# Editing a nanobody against a PIN domain-containing protein

Target, a PIN domain-containing protein from Pleurocapsales: MKYLLDTHSLLWAVFEPDKLSTKAQKIISDQNNIICVSLISLWEISIKQNIGRLDIPKGFFEVVREGGFEMLSLTIPQIQQYRTLPLHHRDPFDRILVVQARQQKLILITRDSEISKYDVKIVKA

Starting binder, a nanobody: QVQLVESGGGLVQAGGSLRLSCAASGFTSSIIAMGWYRQAPGKEREFVAAIIRESGVTYYADSVKGRFTISRDNAKNTVYLQMNSLKPEDTAVYYCAVRLGVFFFSVNAMDYWGQGTQVTVSS

A model of the two together, with the target as the first chain:
């Protein structure tokens, strides 16, 4: 089974794993699951650091790069599919994650209830 | 047979130092990360430090940052915890732990545990 962490779930997984739901913790803990992280989430984190809205401990990006996650890059087909995504959610970072999850048939781990309005499988973070 | 063998615990005066070792053997899957947890009497087991095996990137609990150093010897599948400036509140059983899956240091996520080694810091 392949899962995609949204940006906030990634931050919890690395820094505050006990804040994740019991179900999300079991999924991430199971070594038979593939846990994906999007470069879009890393970019969102960098933006928040730049504008002073997020303080990230030293080594975070190295942990993500080397921590056994499957890293997802943004592709042109994903950008094209973004144009047709209904406007249930306004955050462009979350909307791209929905496109990536749909295209690659990933289950999205998120606490954002607005994401459930899309045709994507979710697990509550 | 999978084994984690801790050593190096003991009794030490406050301000002193100890070095813990944990040797891992019998693993057929790749180890992603190794680390240390501790459990004081009447308390839950808590995270201390972790190291990603391949890169050597380290992560520490706030309570030990600057005082403890985790390191590894990949040829021996061994991880070390150098504990300096020890305080009475560091008194606990220290457990070595192994993570085979993605980096995720929740106590319920560790795949294997050692038997533990006692560290006692007297005032």
């Amino acid at each position: 089974m392949k899962y995609l962490l949204d940006t906030h779930s990634l931050l919890w997984a690395v820094f505050e794993p006990d804040k994740l739901s019991t179900k999300a913790q079991k999924i991430i803990s199971d070594q038979n699951n593939i846990i994906c992280v999007s470069l879009i989430s890393l970019w969102e984190i960098s933006i928040k650091q730049n504008i002073g809205r997020l303080d990230i401990p030293k080594g975070f990006f190295e942990v993500v790069r080397e921590g056994g996650f499957e890293m997802l890059s943004l592709t042109i087909p994903q950008i094209q599919q973004y144009r047709t995504l209904p406007l249930h959610h306004r955050d462009p970072f979350d909307r791209i994650l929905v496109v990536q999850a749909r295209q690659q048939k990933l289950i999205l781990i998120t606490r954002d209830s607005e994401i459930s309005k899309y045709d994507v499988k979710i697990v509550k973070a | 047979q999978v084994q984690l063998v801790e050593s190096g615990g003991g009794l030490v005066q406050a301000g002193g130092s100890l070095r813990l070792s944990c040797a891992a053997s019998g693993f057929t899957s790749s180890i992603i990360a190794m680390g240390w947890y501790r459990q004081a009497p009447g308390k839950e087991r808590e995270f201390v430090a972790a190291i990603i095996r391949e890169s050597g990137v380290t992560y520490y609990a706030d309570s030990v940052k600057g005082r403890f150093t985790i390191s590894r010897d990949n040829a021996k599948n061994t991880v070390y915890l150098q504990m300096n400036s020890l305080k009475p509140e560091d008194t606990a059983v220290y457990y070595c732990a192994v993570r085979l899956g993605v980096f995720f240091f929740s106590v319920n996520a560790m795949d294997y545990w050692g038997q533990g080694t006692q560290v006692t810091v007297s005032s």

The site is largely helical. The binder's CDR3 loop covers a hydrophobic patch that includes target P17, L20, I28, I35 and F69, while CDR2 meets target E62, V63 and E66. Numbering is sequential along each chain, not an antibody scheme.

All structures are computed, and each effect reflects a prediction about the interface, not a measurement. Every variant is made from and compared with the parent, the best design so far, and its edits carry forward only if it comes out ahead.

## Variant 1: S to T at position 55, F to W at position 104

Binder S55 touches target E66, and binder F104 nestles among target A13, P17, L20, Q25 and I28. What does enlarging both do?

Result: The variant comes out far behind in the prediction, with no reliable placement on the target. Crowding is plausible, but neither edit is isolated here.

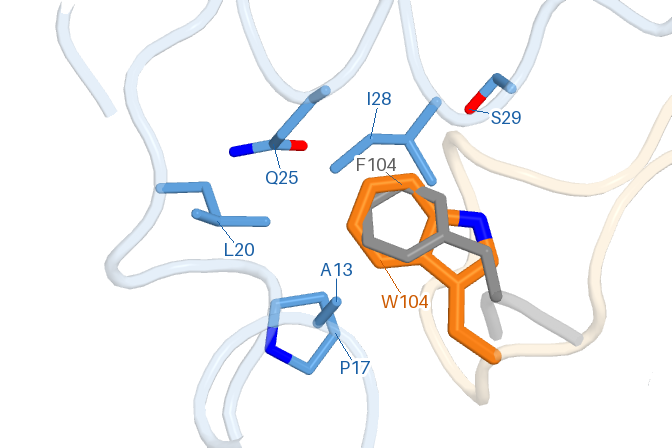
F to W at position 104, with the old side chain gray, the new one orange, and target A13, P17, L20, Q25 and I28 blue. Dashes in these pictures mark polar contacts in a single prediction; the description keeps to bonds found in a majority of the models.

## Variant 2: Y to F at position 59

Binder Y59, in CDR2, only grazes target V14 and F15. Does removing its hydroxyl matter?

Result: The edit is predicted to boost binding and is kept. F59 rests against target V14, F15 and V63, and binder F103 also reaches V14. This nonpolar patch probably accepts a plain ring more readily than a hydroxyl that must shed water.

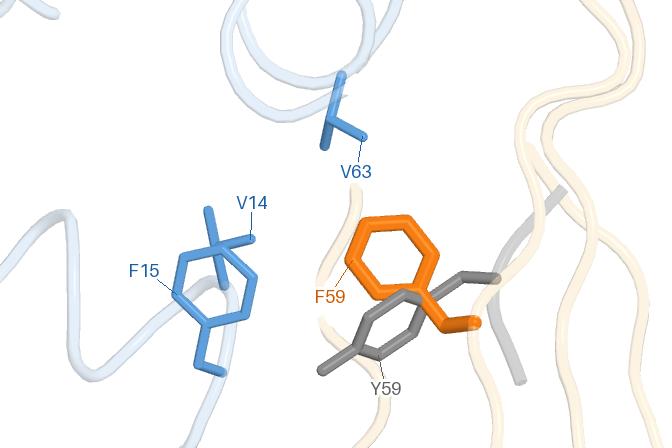
Y to F at position 59, with target V14, F15 and V63.

## Variant 3: F to Y at position 105

Binder F105, in CDR3, brushes target P17. What follows from adding a hydroxyl?

Result: The variant is predicted to bind far better and becomes the parent. Y105 lies against P17 and hydrogen-bonds to the backbone of target F15. That bond likely anchors a previously loose ring.

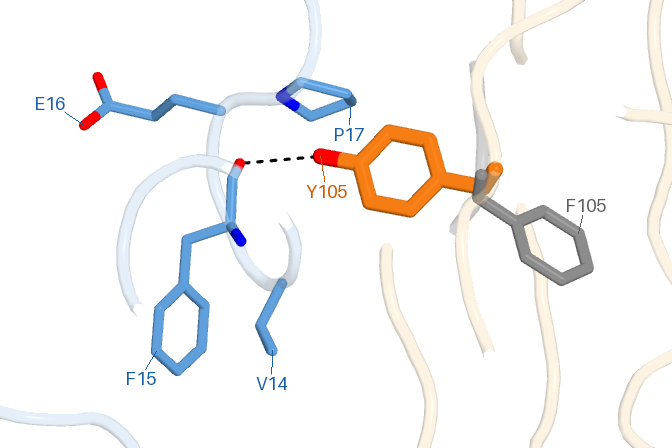
F to Y at position 105, with target V14, F15, E16 and P17.

## Variant 4: S to D at position 29, A to L at position 33

Binder S29 and A33, in CDR1, make no lasting target contact. Do added charge and bulk register there?

Result: The pair is predicted to diminish binding greatly, leaving the binder's placement uncertain. Direct contacts do not explain this.

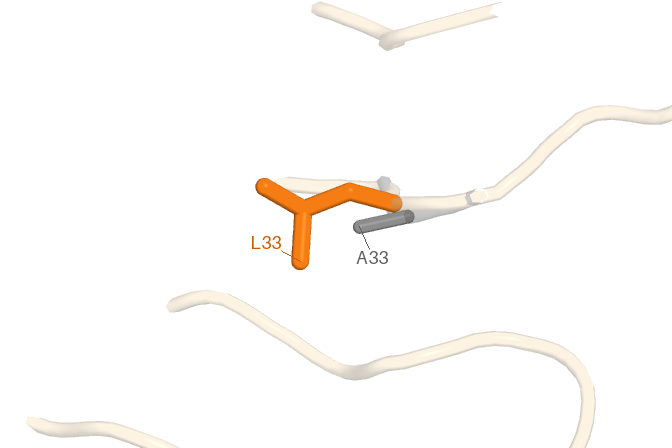
A to L at position 33, overlaid on the parent's pose, with no target residue close enough to draw.

## Variant 5: S to D at position 29

Binder S29 has no steady partner on the target. How does aspartate fare alone?

Result: The variant comes out about level in the prediction, so the parent stays. D29 also remains out of contact. The previous loss therefore seems to involve binder L33, alone or combined with D29, in this parent.

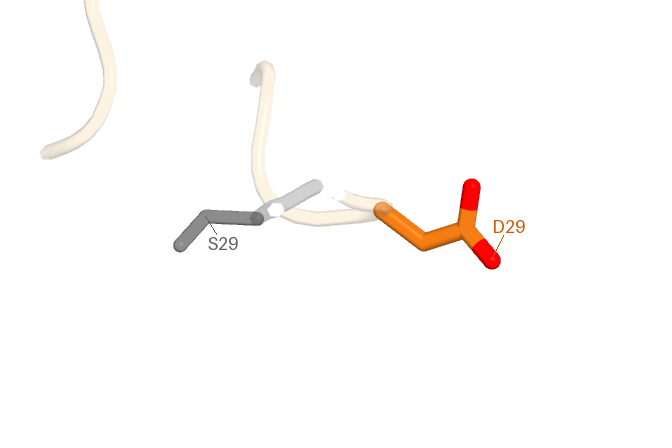
S to D at position 29, with no target residue close enough to draw.

## Variant 6: S to N at position 106

Binder S106, in CDR3, hydrogen-bonds to target Q25. What does a larger polar side chain do?

Result: Predicted binding is far worse. N106 still bonds to Q25, but binder R99 loses its hydrogen bond to the target I28 backbone, and binder F103 leaves target V63. The larger amide may displace the loop.

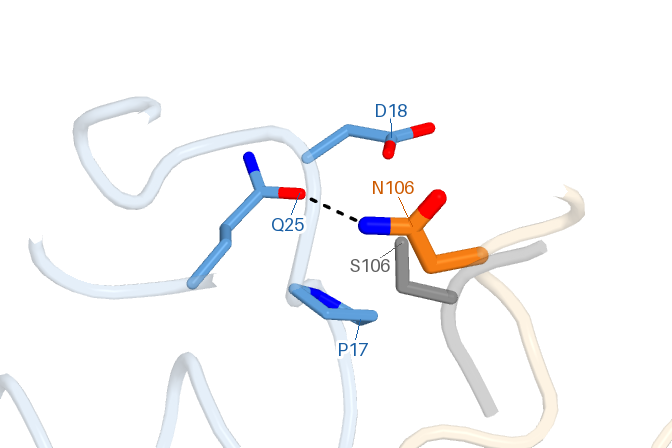
S to N at position 106, with target P17, D18 and Q25.

## Variant 7: V to F at position 57

Binder V57, in CDR2, sits against target G59 and V63. How does an aromatic ring compare?

Result: Predicted binding is essentially unchanged, and valine stays. F57 keeps those contacts and adds target P57 and K58. The extra contact brings no evident benefit, for reasons the structure leaves open.

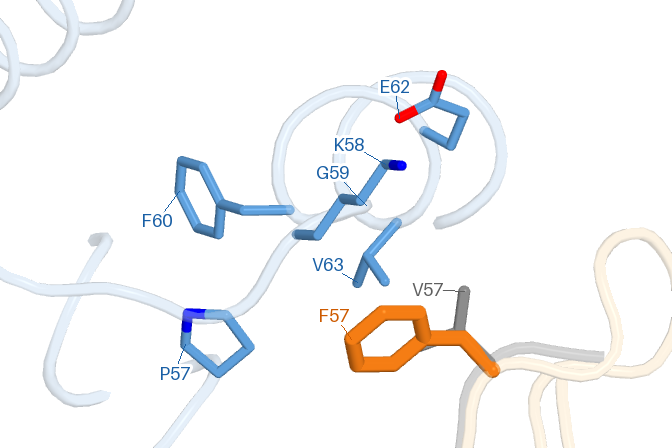
V to F at position 57, with target P57, K58, G59 and V63.

## Variant 8: A to S at position 109

Binder A109, in CDR3, touches target S29. What happens when it gains a hydroxyl?

Result: This variant comes out behind in the prediction. S109 keeps the contact and binder Y105 gains a hydrogen bond to the target V14 backbone, but binder S106 loses its bond to target Q25. A small loop rearrangement may be responsible.

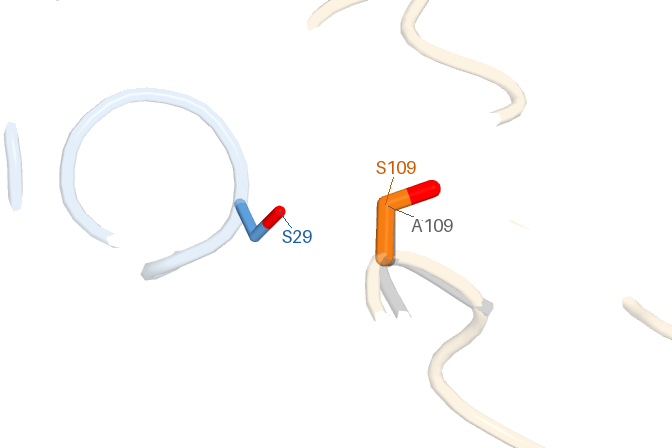
A to S at position 109, with target S29.

## Variant 9: I to K at position 52

Binder I52, in CDR2, leans on target V63, near the acidic target E62 and E66. How does a positive charge fare?

Result: The variant is predicted to bind far worse, and no dependable complex emerges. Despite the nearby acids, lysine may be too long for this space, or its charge too costly to bury.

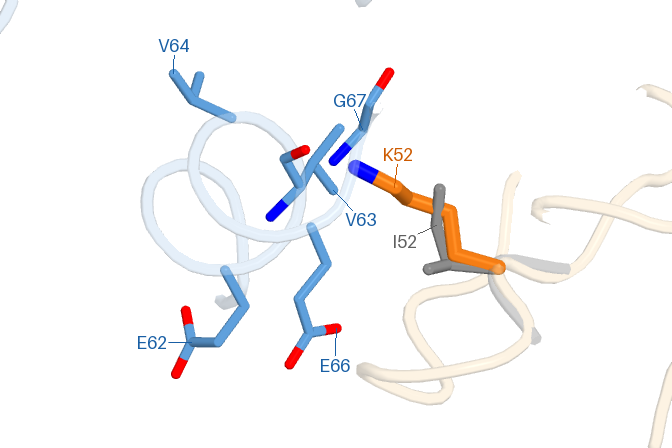
I to K at position 52, overlaid on the parent's pose, with target E62, V63 and E66.

## Variant 10: F to I at position 103, F to W at position 104

Binder F103 contacts target V63 and shares a backbone hydrogen bond with target G67. Binder F104 occupies the hollow lined by target A13, P17, L20, Q25 and I28. What if one shrinks while the other grows?

Result: Together the edits are predicted to diminish binding sharply, with no clear docking position. Both remain hydrophobic, which suggests that shape matters, though their effects cannot be separated here.

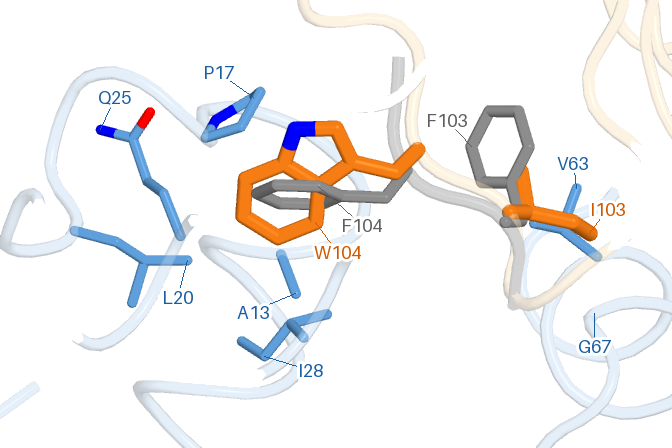
F to I at position 103 and F to W at position 104, with target P17, I28, V63 and G67.

## Variant 11: S to A at position 106

Binder S106 hydrogen-bonds to target Q25. What is the effect of deleting its hydroxyl?

Result: The variant is predicted to bind worse. A106 only skims target P17 and Q25, and the missing bond is the likely cost. Given the asparagine result, this position seems to need both small size and hydrogen bonding.

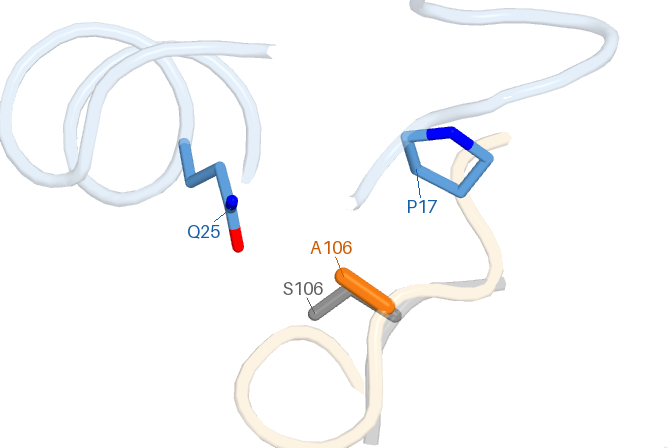
S to A at position 106, with target P17 and Q25.

## Variant 12: F to W at position 104

Binder F104 contacts target A13, P17, L20, Q25 and I28. What does tryptophan do by itself?

Result: It comes out far behind in the prediction. W104 loses target A13 and L20 and picks up target S29, while binder V57, F59 and V102 also lose packing. The larger ring apparently sits less deeply and shifts the binder. This edit could suffice to explain variants 1 and 10.

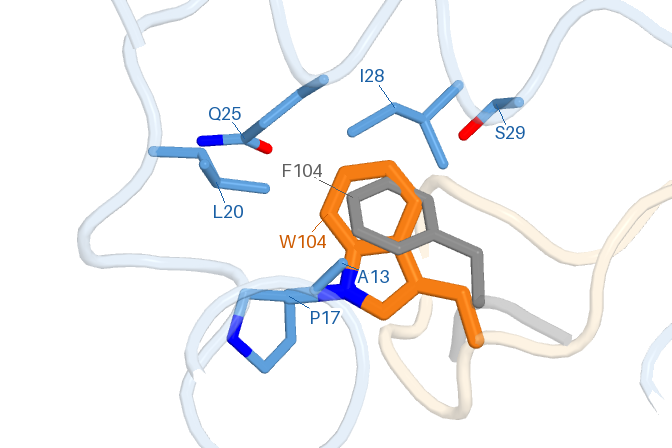
F to W at position 104, with target A13, P17, L20, Q25, I28 and S29.

## Variant 13: A to L at position 33, I to T at position 52

Binder A33 has no steady target contact, while binder I52 touches target V63. What comes of enlarging the first and making the second smaller and polar?

Result: The variant comes out ahead in the prediction, and both edits carry forward. T52 hydrogen-bonds to target E66, and L33 stays off the target. Binder E54 gains a backbone hydrogen bond to E66, although their negative charges draw close.

A hydroxyl plausibly suits this glutamate, and the smaller threonine might leave room for L33 that variant 4 lacked. Neither edit is tested alone, so the credit belongs to the pair.

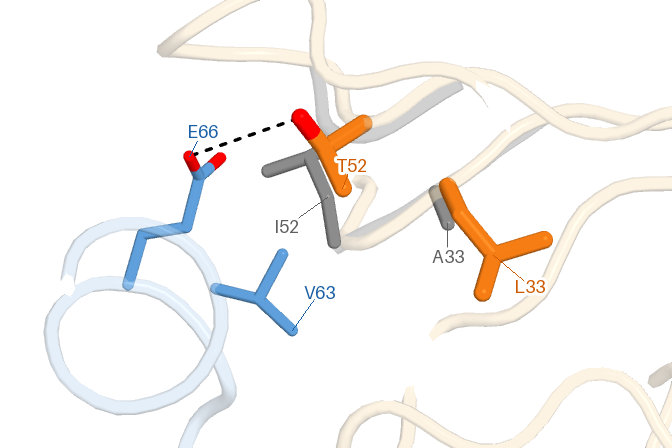
A to L at position 33 and I to T at position 52, with target V63 and E66.

## Variant 14: V to S at position 102, F to Y at position 104

Binder V102 rests on target I35, G68 and F69, and binder F104 fills the hollow by target A13 and L20. How are hydroxyls received here?

Result: The prediction puts this variant far behind, without a trustworthy pose. Either edit may force a polar group against nonpolar surface.

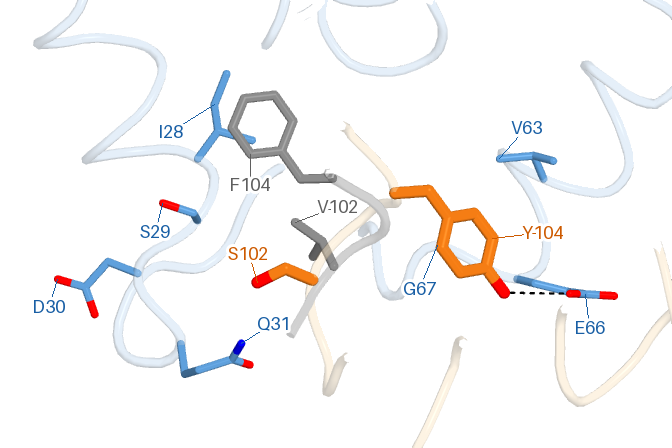
V to S at position 102 and F to Y at position 104, with target I28, S29, V63 and G67.

## Variant 15: V to S at position 57, D to I at position 111

Binder V57 touches target G59 and V63, and binder D111, in CDR3, hydrogen-bonds to target Q31. What if the first turns polar and the second nonpolar?

Result: Binding is predicted to be much worse, and the binder finds no convincing position. Serine offers less packing and isoleucine's side chain cannot hydrogen-bond, so either could contribute.

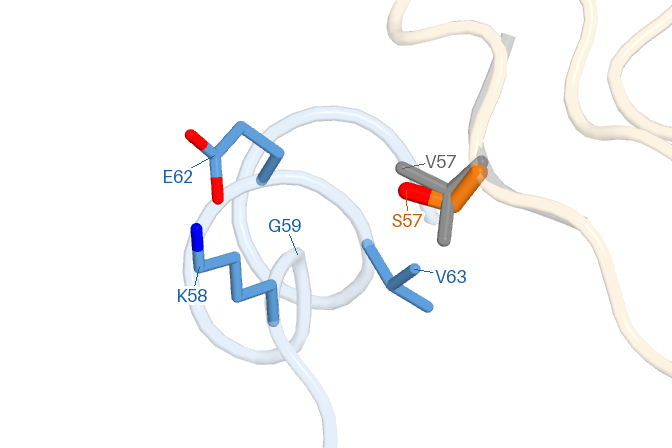
V to S at position 57, overlaid on the parent's pose, with target K58, G59, E62 and V63.

## Variant 16: F to N at position 103, Y to F at position 105

Binder F103 now contacts target V14, V63, G67 and F69. Binder Y105 lies on target P17 and bonds to the target F15 backbone. How do an amide and a plain ring compare?

Result: These edits are predicted to diminish binding greatly. N103 retains the backbone bond to G67 but loses the packing. F105 touches target A13, P17 and I28 without bonding to F15. Variant 3 suggests that the missing hydroxyl matters, and the lost ring at 103 may add to the cost.

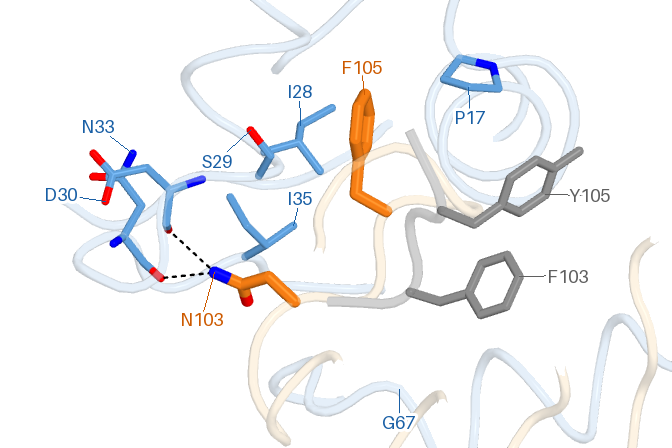
F to N at position 103 and Y to F at position 105, with the parent overlaid on the new pose beside target P17, I28, I35 and G67.

## Variant 17: E to Y at position 54, F to H at position 103

Binder E54 touches the like-charged target E66 and makes a backbone hydrogen bond to it. Binder F103 sits among target V14, V63, G67 and F69. What do polar rings do at both positions?

Result: The variant is predicted to bind far worse, with its placement unresolved. Histidine may suit the hydrophobic patch poorly, but the pairing obscures what removing the charge at 54 does.

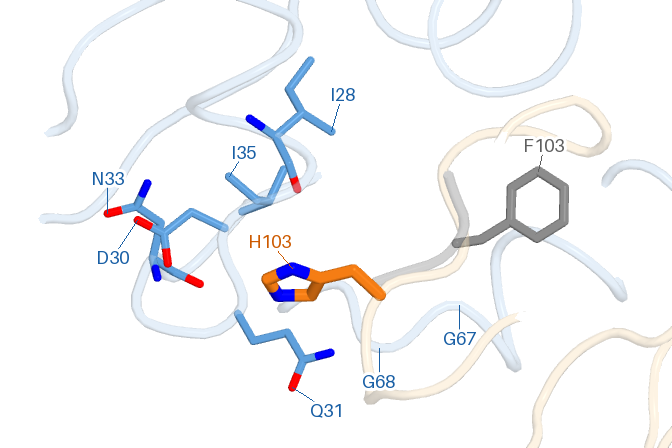
F to H at position 103, with target I28, I35, G67 and G68.

## Variant 18: Y to Q at position 105

Binder Y105 covers target P17 and bonds to the target F15 backbone. How does a flexible polar side chain fare?

Result: Glutamine comes out behind in the prediction. Q105 still touches P17 and bonds to the target V14 backbone instead. Binder S106 loses its bond to target Q25, and binder V102 leaves target G68. Tyrosine's rigidity and reach probably position the loop better.

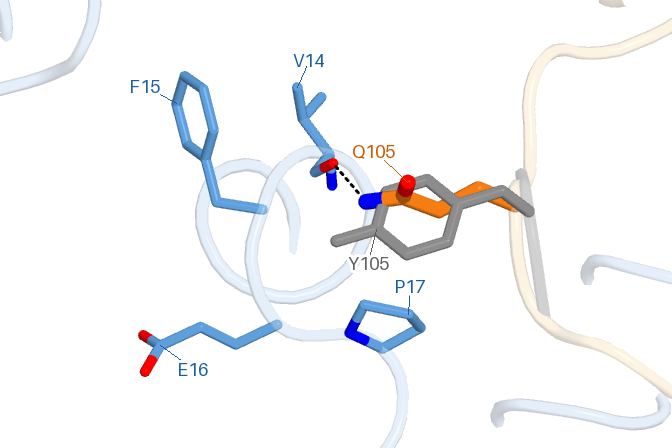
Y to Q at position 105, with target V14, F15, E16 and P17.

## The best design and what the target wants

The best design overall is variant 13: QVQLVESGGGLVQAGGSLRLSCAASGFTSSIILMGWYRQAPGKEREFVAAITRESGVTFYADSVKGRFTISRDNAKNTVYLQMNSLKPEDTAVYYCAVRLGVFFYSVNAMDYWGQGTQVTVSS

It carries A to L at position 33, I to T at position 52, Y to F at position 59 and F to Y at position 105. Its interface is confidently modelled, and it is predicted to bind far better than the starting nanobody.

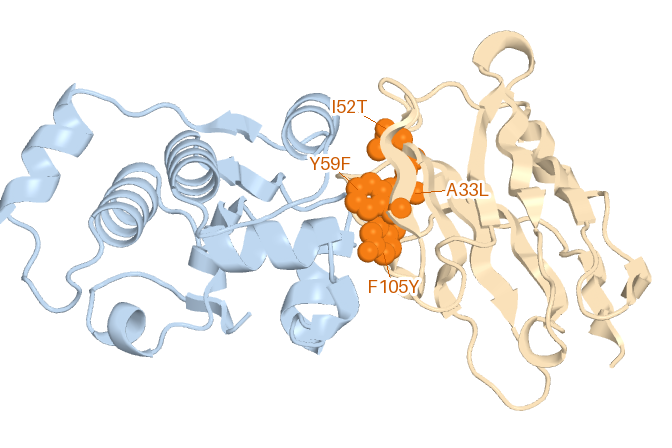
The final complex, with the target pale blue, the binder pale orange, and side chains that differ from the start as orange spheres.

The predictions favor a hydrophobic core built from binder V102, F103 and F104, with binder F59 covering target V14, F15 and V63. Phenylalanine at 104 is strongly preferred over tryptophan in the hollow by target A13 and L20. The case for keeping V102 and F103 rests on their contacts and on paired edits.

Around that core, the predictions favor well-placed hydroxyls: binder Y105 for the target F15 backbone, a small serine at 106 for target Q25, and binder T52, accompanied by L33, for target E66.

They argue against lysine at 52, a hydroxyl at 59 or 109, glutamine or phenylalanine at 105, and asparagine or alanine at 106. Extra bulk at 57 brings no predicted gain. Overall, this target appears to want closely fitting nonpolar side chains on its hydrophobic patches, and polar groups where they reach a partner without disturbing neighboring contacts.